Biochemist: The target is a bacterial secondary thiamine-phosphate synthase enzyme: MRTVIVRTQQKDQVVDITDTVEQYLSQEGPEDGLCSIFVANTTCALTTADLDPGTDLDLLDALRHMLPHLSYRHPHDPDHTPDHLLSSIIGPGLVVPYSDRQLMLGTWQSVILVELDGPRERTLHLHAF

The starting minibinder is: QADRDLTDEEREAQLRRIRRAVRRLRRKISSGEYSAAFIARRKDQIREPLRYFPDYERDFPEIARFLQ

Backbone model:
């Protein structure tokens, strides 16, 4: 198991973490298996995406327009309620199969961290088994 | 003419993405589990973003050789 800090640079940002995960797999764990990838923070999330130019910006725009305009019940931090909701909807973790120490991803598929309240340090837990 | 000019950062990210796709396809070729038609289709997919690198045969000859 390895803990990695990902430093984000913007309020909304997509960070390609595929190479970070595969670097971990090159050094630790069995040659074939499952890789657990988990972000131990709120207001960010993990998923996969194609990162053709502009696709990351389109994803962030879509996420920000996806929630209906509502009066939220959490008065202590109403400006951040959509950030928490979106991160919960996407999810904080993935389990990705791998073989020969490389993730079994599609041709253009990347593992991404979606930042919704940056810039921040985000704690990433990687576990190959 | 390209759809939109990429920034230097976007170009670097695209090259990284292309090299990753090449590496993944090399592994599929080495496994022997995939048909020639499948391999050819994946090579065509890799060629698509090379439109952002019109001189790639000169600048990245290892990619050009792989795609032949």
């Amino acid at each position: 198991m390895r803990t990695v800090i990902v430093r984000t640079q913007q309020k909304d940002q997509v960070v390609d973490i595929t190479d970070t995960v595969e670097q971990y797999l090159s050094q630790e764990g069995p040659e074939d298996g499952l890789c657990s990838i988990f972000v131990a923070n709120t207001t960010c999330a993990l998923t996969t995406a194609d990162l053709d130019p502009g696709t990351d910006l389109d994803l962030l725009d879509a996420l920000r327009h996806m929630l209906p305009h509502l009066s939220y019940r959490h008065p202590h931090d109403p400006d951040h309620t959509p950030d928490h909701l979106l991160s919960s909807i996407i999810g904080p973790g993935l389990v990705v199969p791998y073989s020969d120490r490389q993730l079994m991803l599609g041709t253009w598929q990347s593992v991404i961290l979606v930042e919704l309240d940056g810039p921040r340090e985000r704690t990433l837990h990687l576990h190959a088994f | 003419q390209a759809d939109r000019d990429l920034t230097d950062e976007e170009r670097e990210a695209q090259l990284r993405r292309i090299r990753r796709a090449v590496r993944r396809l090399r592994r599929k070729i080495s496994s022997g589990e995939y048909s020639a038609a499948f391999i050819a289709r994946r090579k065509d997919q890799i060629r698509e973003p090379l439109r952002y690198f019109p001189d790639y045969e000169r600048d990245f000859p290892e990619i050009a050789r792989f795609l032949q």

Every structure and effect here is a computer prediction, with nothing measured in a lab.

What do you predict for L to F at position 6, Q to L at 14 and A to P at 21? In the binder, L6 and Q14 touch target P53, Q14 hydrogen-bonds to target L51's backbone, and A21 rests against target W108.

Structural biologist: Probably weaker engagement. No reliable pose emerges. Proline may disrupt the binder's first helix, but the edits can't be separated.

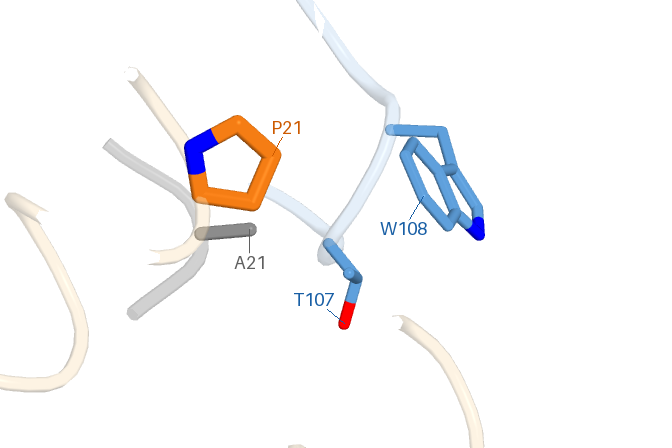
A to P at position 21 near target T107 and W108, with the old side chain gray, the new orange and target residues blue. Dashes in these pictures mark polar contacts in a single prediction; the text goes by what most predictions agree on, which may be fewer bonds.

Biochemist: Is it true that Q to E at position 45 leaves predicted binding unaffected? This second-helix glutamine grazes target T107 and W108.

Structural biologist: Yes, essentially, so the baseline stays. Glutamate hydrogen-bonds to target T107, but losses elsewhere, including binder R24's bond to that residue's backbone, may offset this.

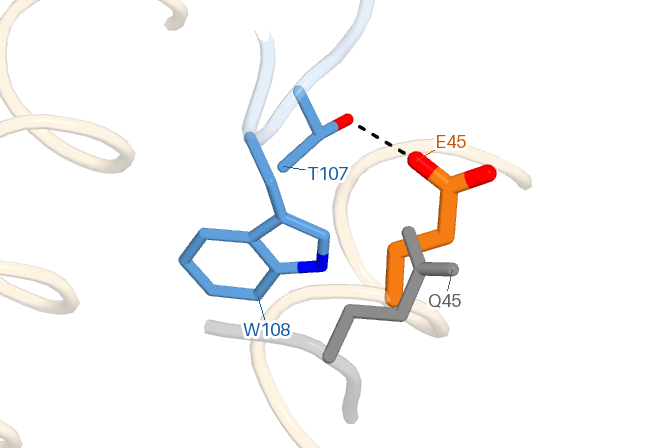
Q to E at position 45, with target T107 and W108.

Biochemist: I'm tempted to drop A to P at position 2, a loop site without lasting target contact. Would I miss a better binder?

Structural biologist: No, predicted binding is about the same. Proline makes no lasting contact either, and isn't kept.

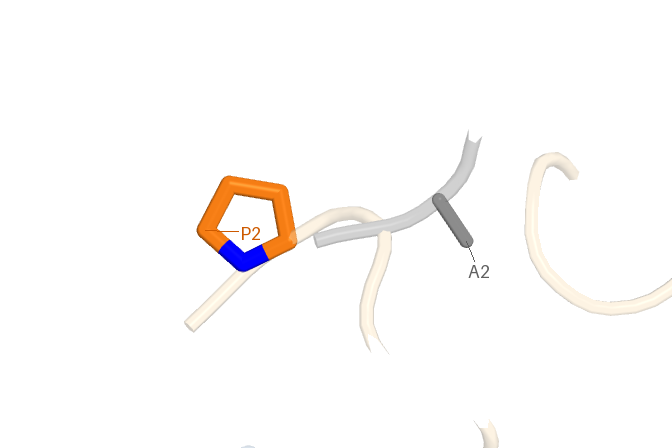
A to P at position 2, with the old binder overlaid on the new pose and no target residue nearby.

Biochemist: Help me understand Q to H at position 14, R to N at 17, A to F at 21 and R to L at 42. Binder R17 forms salt bridges with target D50 and D52; the others contact target L51, P53, T107 and W108.

Structural biologist: Predicted recognition suffers greatly, with no dependable pose. Losing the charge pairing could contribute, as could crowding target W108 with phenylalanine.

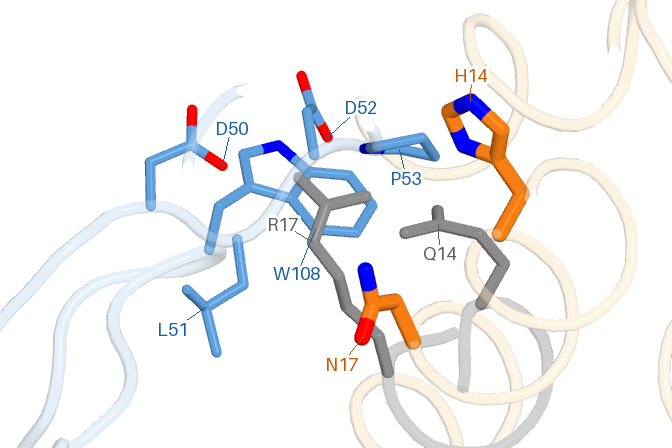
R to N at position 17 and Q to H at 14, with target D50, D52 and P53.

Biochemist: True or false: predicted affinity rises with Q to N at position 14, R to S at 17 and R to L at 24. The first two contact the target's D50–P53 loop; binder R24 hydrogen-bonds to the backbone of target G106, T107 and Q109.

Structural biologist: False; predicted affinity falls sharply, and placement is uncertain. Serine lacks the charge and leucine the side-chain hydrogen-bond donors, so both target loops may lose their partners.

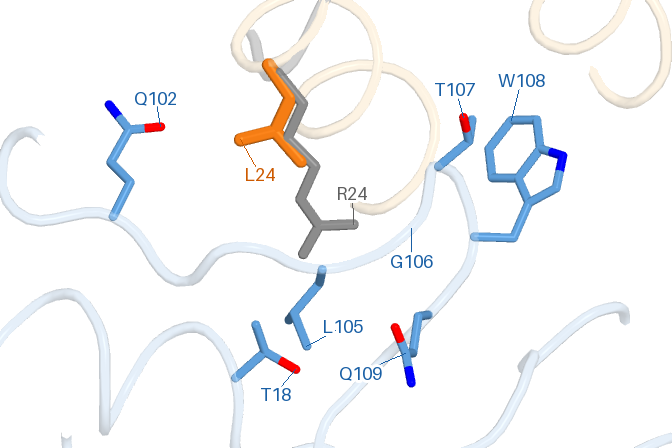
R to L at position 24, overlaid on the earlier pose, with target G106, T107 and Q109.

Biochemist: Does R to Q at position 42 weaken or strengthen modelled binding? That arginine hydrogen-bonds to target T107.

Structural biologist: Neither; modelled binding is steady, and the baseline stays. Glutamine makes the bond too, suggesting that positive charge is dispensable here.

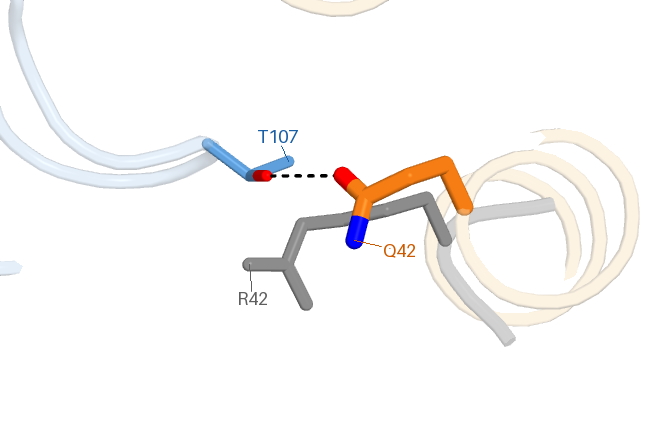
R to Q at position 42, with target T107.

Biochemist: Predict the consequence of L to M at position 6, R to H at 20, R to T at 27 and Y to L at 52. Binder L6 and Y52 touch target P53, binder R20 pairs with target D16 and D19, and binder R27 bonds with target S99 and D100.

Structural biologist: Probably much weaker engagement. There's no trustworthy pose, but shorter, largely neutral replacements for the arginines would suit those acidic patches poorly.

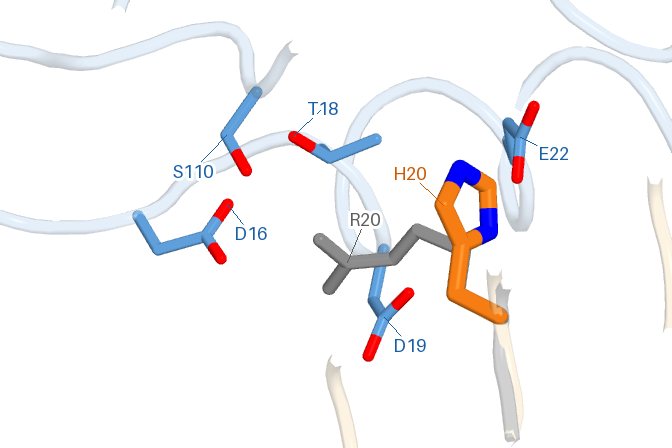
R to H at position 20, overlaid on the earlier pose, with target D16, D19 and S110.

Biochemist: Would R to Y at position 20 alone leave predicted binding unaffected? Besides its salt bridges, that arginine touches target T18 and hydrogen-bonds to target S110.

Structural biologist: No, predicted binding drops steeply, leaving no convincing pose. This isolates binder R20 as important, probably because tyrosine can't replace its charge beside the aspartates.

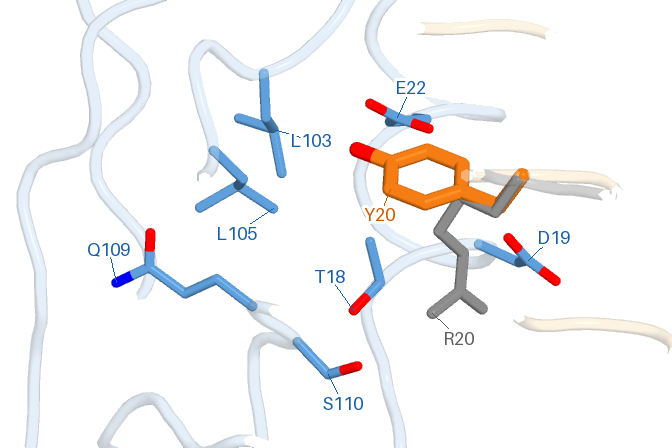
R to Y at position 20, overlaid on the earlier pose, with target T18, D19 and S110.

Biochemist: Would skipping P to A at position 49 mean missing a better binder? That second-helix proline lies against target W108.

Structural biologist: Yes, keep it; it's predicted to bind better and becomes the baseline. Alanine retains the contact and may suit the helix better. Binder R17 also trades target D50 for D16, so the cause is uncertain.

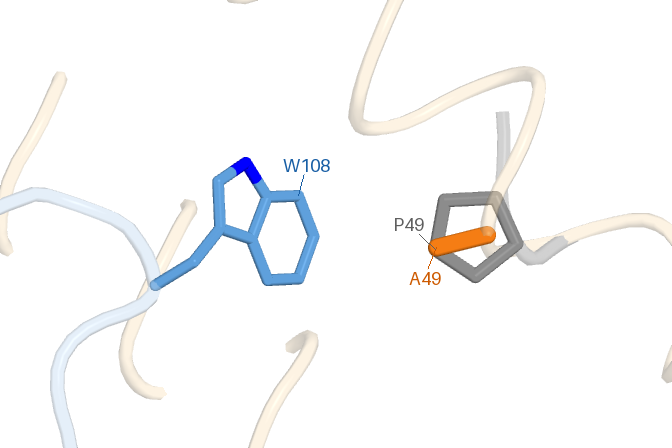
P to A at position 49, with target W108.

Biochemist: How does recognition respond to I to V at position 18, R to I at 42 and Q to E at 45? Binder I18 and Q45 now contact target W108, and binder R42 leans on target T107.

Structural biologist: Predicted recognition improves, and all three carry forward. Valine loses steady contact, isoleucine brushes target T107, and glutamate keeps a hydrogen bond to target W108. Binder R17 leaves target D16 to pair with D50 and D52, which may help, though no single edit earns the credit.

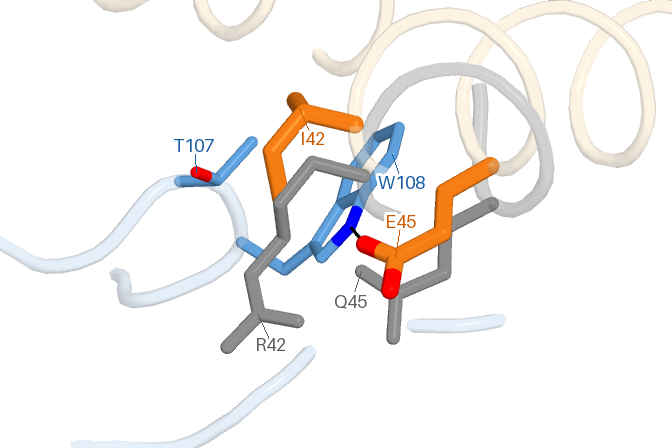
Q to E at position 45 and R to I at 42, with target T107 and W108.

Biochemist: True or false: predicted affinity rises with L to A at position 6, Q to M at 14, R to K at 17 and R to S at 23. The first two touch target P53; the arginines pair with target D50 and D52, and target E22, respectively.

Structural biologist: False; predicted affinity goes down. Methionine still touches target P53 and lysine keeps the salt bridges, but alanine and serine lose contact, which may explain the decline.

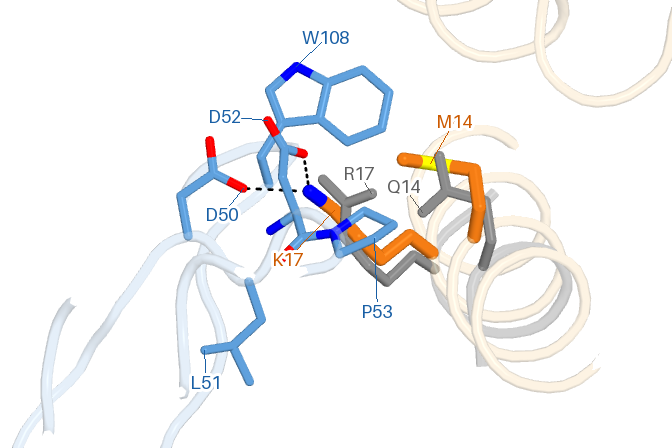
R to K at position 17 and Q to M at 14, with target D50, D52 and P53.

Biochemist: Do R to K at positions 11 and 26, I to V at 39 and R to E at 65 weaken or strengthen modelled binding? None of these helical sites consistently touches the target.

Structural biologist: They strengthen it in the prediction, giving a new baseline. The replacements make no lasting contact either, so contacts don't explain the gain.

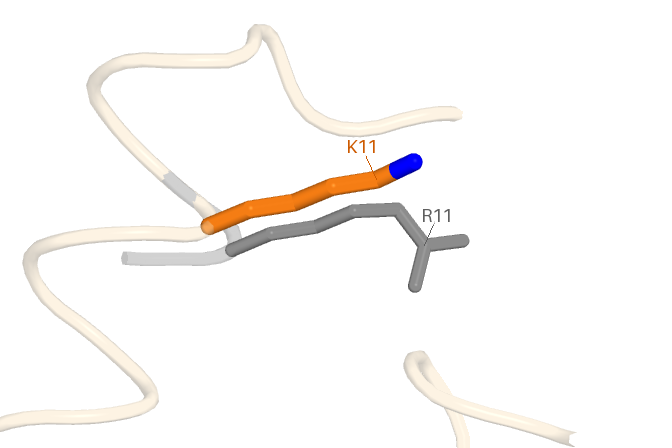
R to K at position 11, with no target residue close enough to draw.

Biochemist: What do you predict for L to Q at position 6, R to E at 20, A to V at 21 and R to M at 27? Their target partners include P53, D16 and D19, W108, and S99, respectively.

Structural biologist: Probably far weaker engagement, without a settled pose. Glutamate facing the target's aspartates should be repelled, though the other edits may contribute.

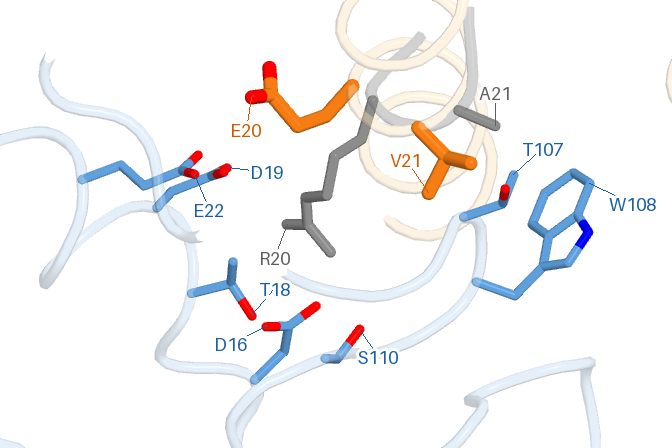
R to E at position 20 and A to V at 21, overlaid on the earlier pose, with target D16, D19 and W108.

Biochemist: Is predicted binding unaffected by R to M at position 4, R to Y at 20 and 27, and A to F at 49? Binder R4 skims target P53 and G54; the others meet target D16 and D19, S99, and W108.

Structural biologist: No, predicted binding plunges, and the pose is unresolved. Tyrosine at 20 is already very damaging alone, so it may be explanation enough.

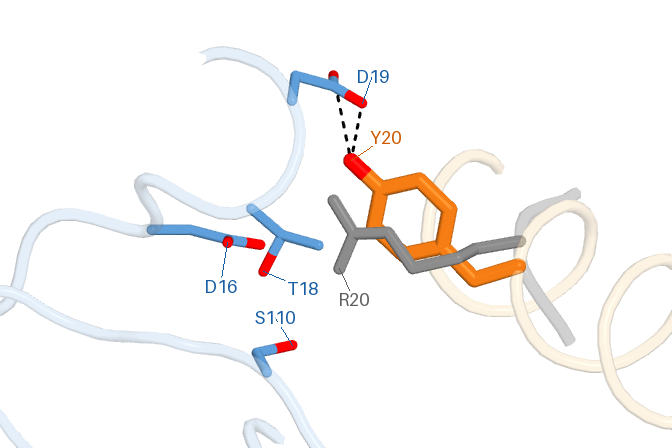
R to Y at position 20, with target D16, T18, D19 and S110.

Biochemist: Would I miss a better binder by dropping A to R at position 2, I to R at 42, E to Q at 45 and I to L at 63? Only binder I42 and E45 make steady contact, with target T107 and W108 respectively.

Structural biologist: No, drop it; predicted binding declines. Those contacts survive, but binder R17 loses its salt bridges to target D50 and D52, suggesting an indirect cost.

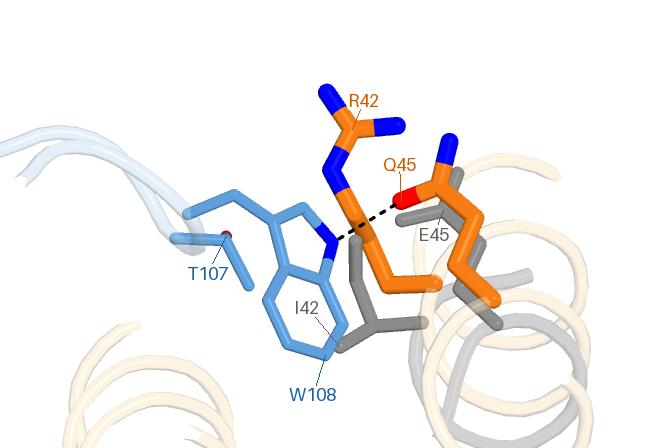
E to Q at position 45 and I to R at 42, with target T107 and W108.

Biochemist: Help me understand I to R at position 42 and E to Q at 45, again beside target T107 and W108, combined with A to P at 2 and A to L at 37, both outside the interface.

Structural biologist: Predicted recognition suffers. Arginine hydrogen-bonds to target T107 and glutamine to target W108, yet binder R17 loses the same salt bridges. The repetition implicates the shared pair of edits without separating them.

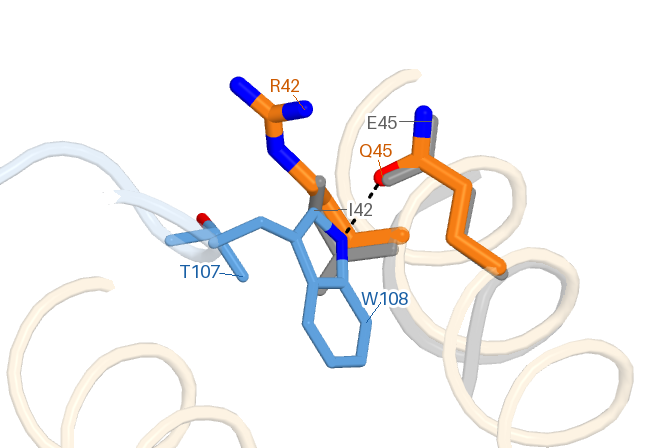
Target T107 and W108 beside E to Q at position 45 and I to R at 42.

Biochemist: True or false: predicted affinity rises with R to M at position 4, R to V at 24, R to T at 27 and E to Q at 45. In order, the old residues graze target P53, bond to the backbone around target T107, bond to target S99, and contact target W108.

Structural biologist: False; predicted affinity falls greatly. Methionine settles against target P53 and G54, and glutamine keeps its contact. But valine touches target T107 without the backbone bonds, threonine disengages, and binder R20 loses its salt bridges. That polar network probably needs arginine's reach.

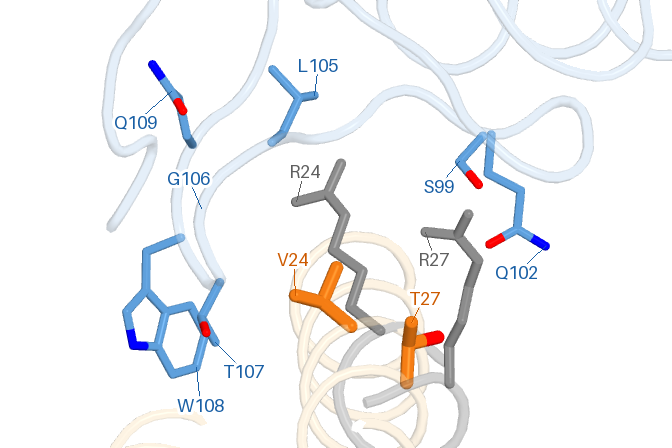
R to V at position 24 and R to T at 27, with target S99, G106, T107 and Q109.

Biochemist: Does R to F at position 17 weaken or strengthen modelled binding? The arginine pairs with target D50 and D52 and lies against target L51 and W108.

Structural biologist: It weakens modelled binding. Phenylalanine keeps only target L51, and binder R27 loses a hydrogen bond to target S99. Hydrophobic contact apparently can't replace the charge pairing.

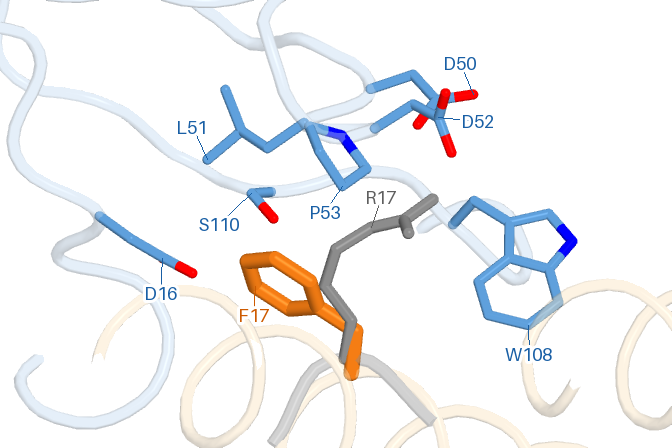
R to F at position 17, with target D50, L51, D52 and W108.

Biochemist: Which design comes out best?

Structural biologist: The baseline carrying K11, V18, K26, V39, I42, E45, A49 and E65. It's predicted to bind far better than the start, with moderate confidence in its interface: QADRDLTDEEKEAQLRRVRRAVRRLKRKISSGEYSAAFVARIKDEIREALRYFPDYERDFPEIAEFLQ

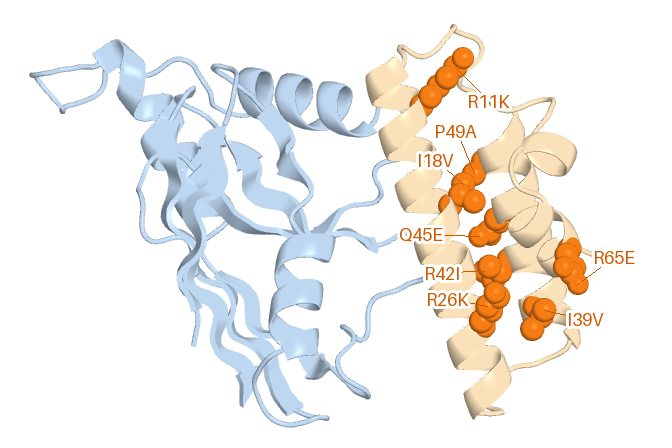
The final complex, with the target pale blue, the binder pale orange and side chains that differ from the start as orange spheres.

Biochemist: So what does this target want from a binder?

Structural biologist: The predictions favor long, positive side chains along the first helix: R17 for target D50 and D52, R20 for target D16 and D19, R23 for target E22, R24 for the backbone around target T107, and R27 for target S99. Single edits support R17 and especially R20; evidence for the others comes from combinations.

They also favor surrounding target W108 with the binder's small A21 and A49, hydrophobic I46 and hydrogen-bonding E45, with binder I42 against target T107. Binder L6, Q14 and Y52 cover target P53. They argue against aromatic residues at 17 or 20 and, less directly, against negative charge at 20, short side chains at 24 and 27, proline or extra bulk at 21, and restoring R42 and Q45 together.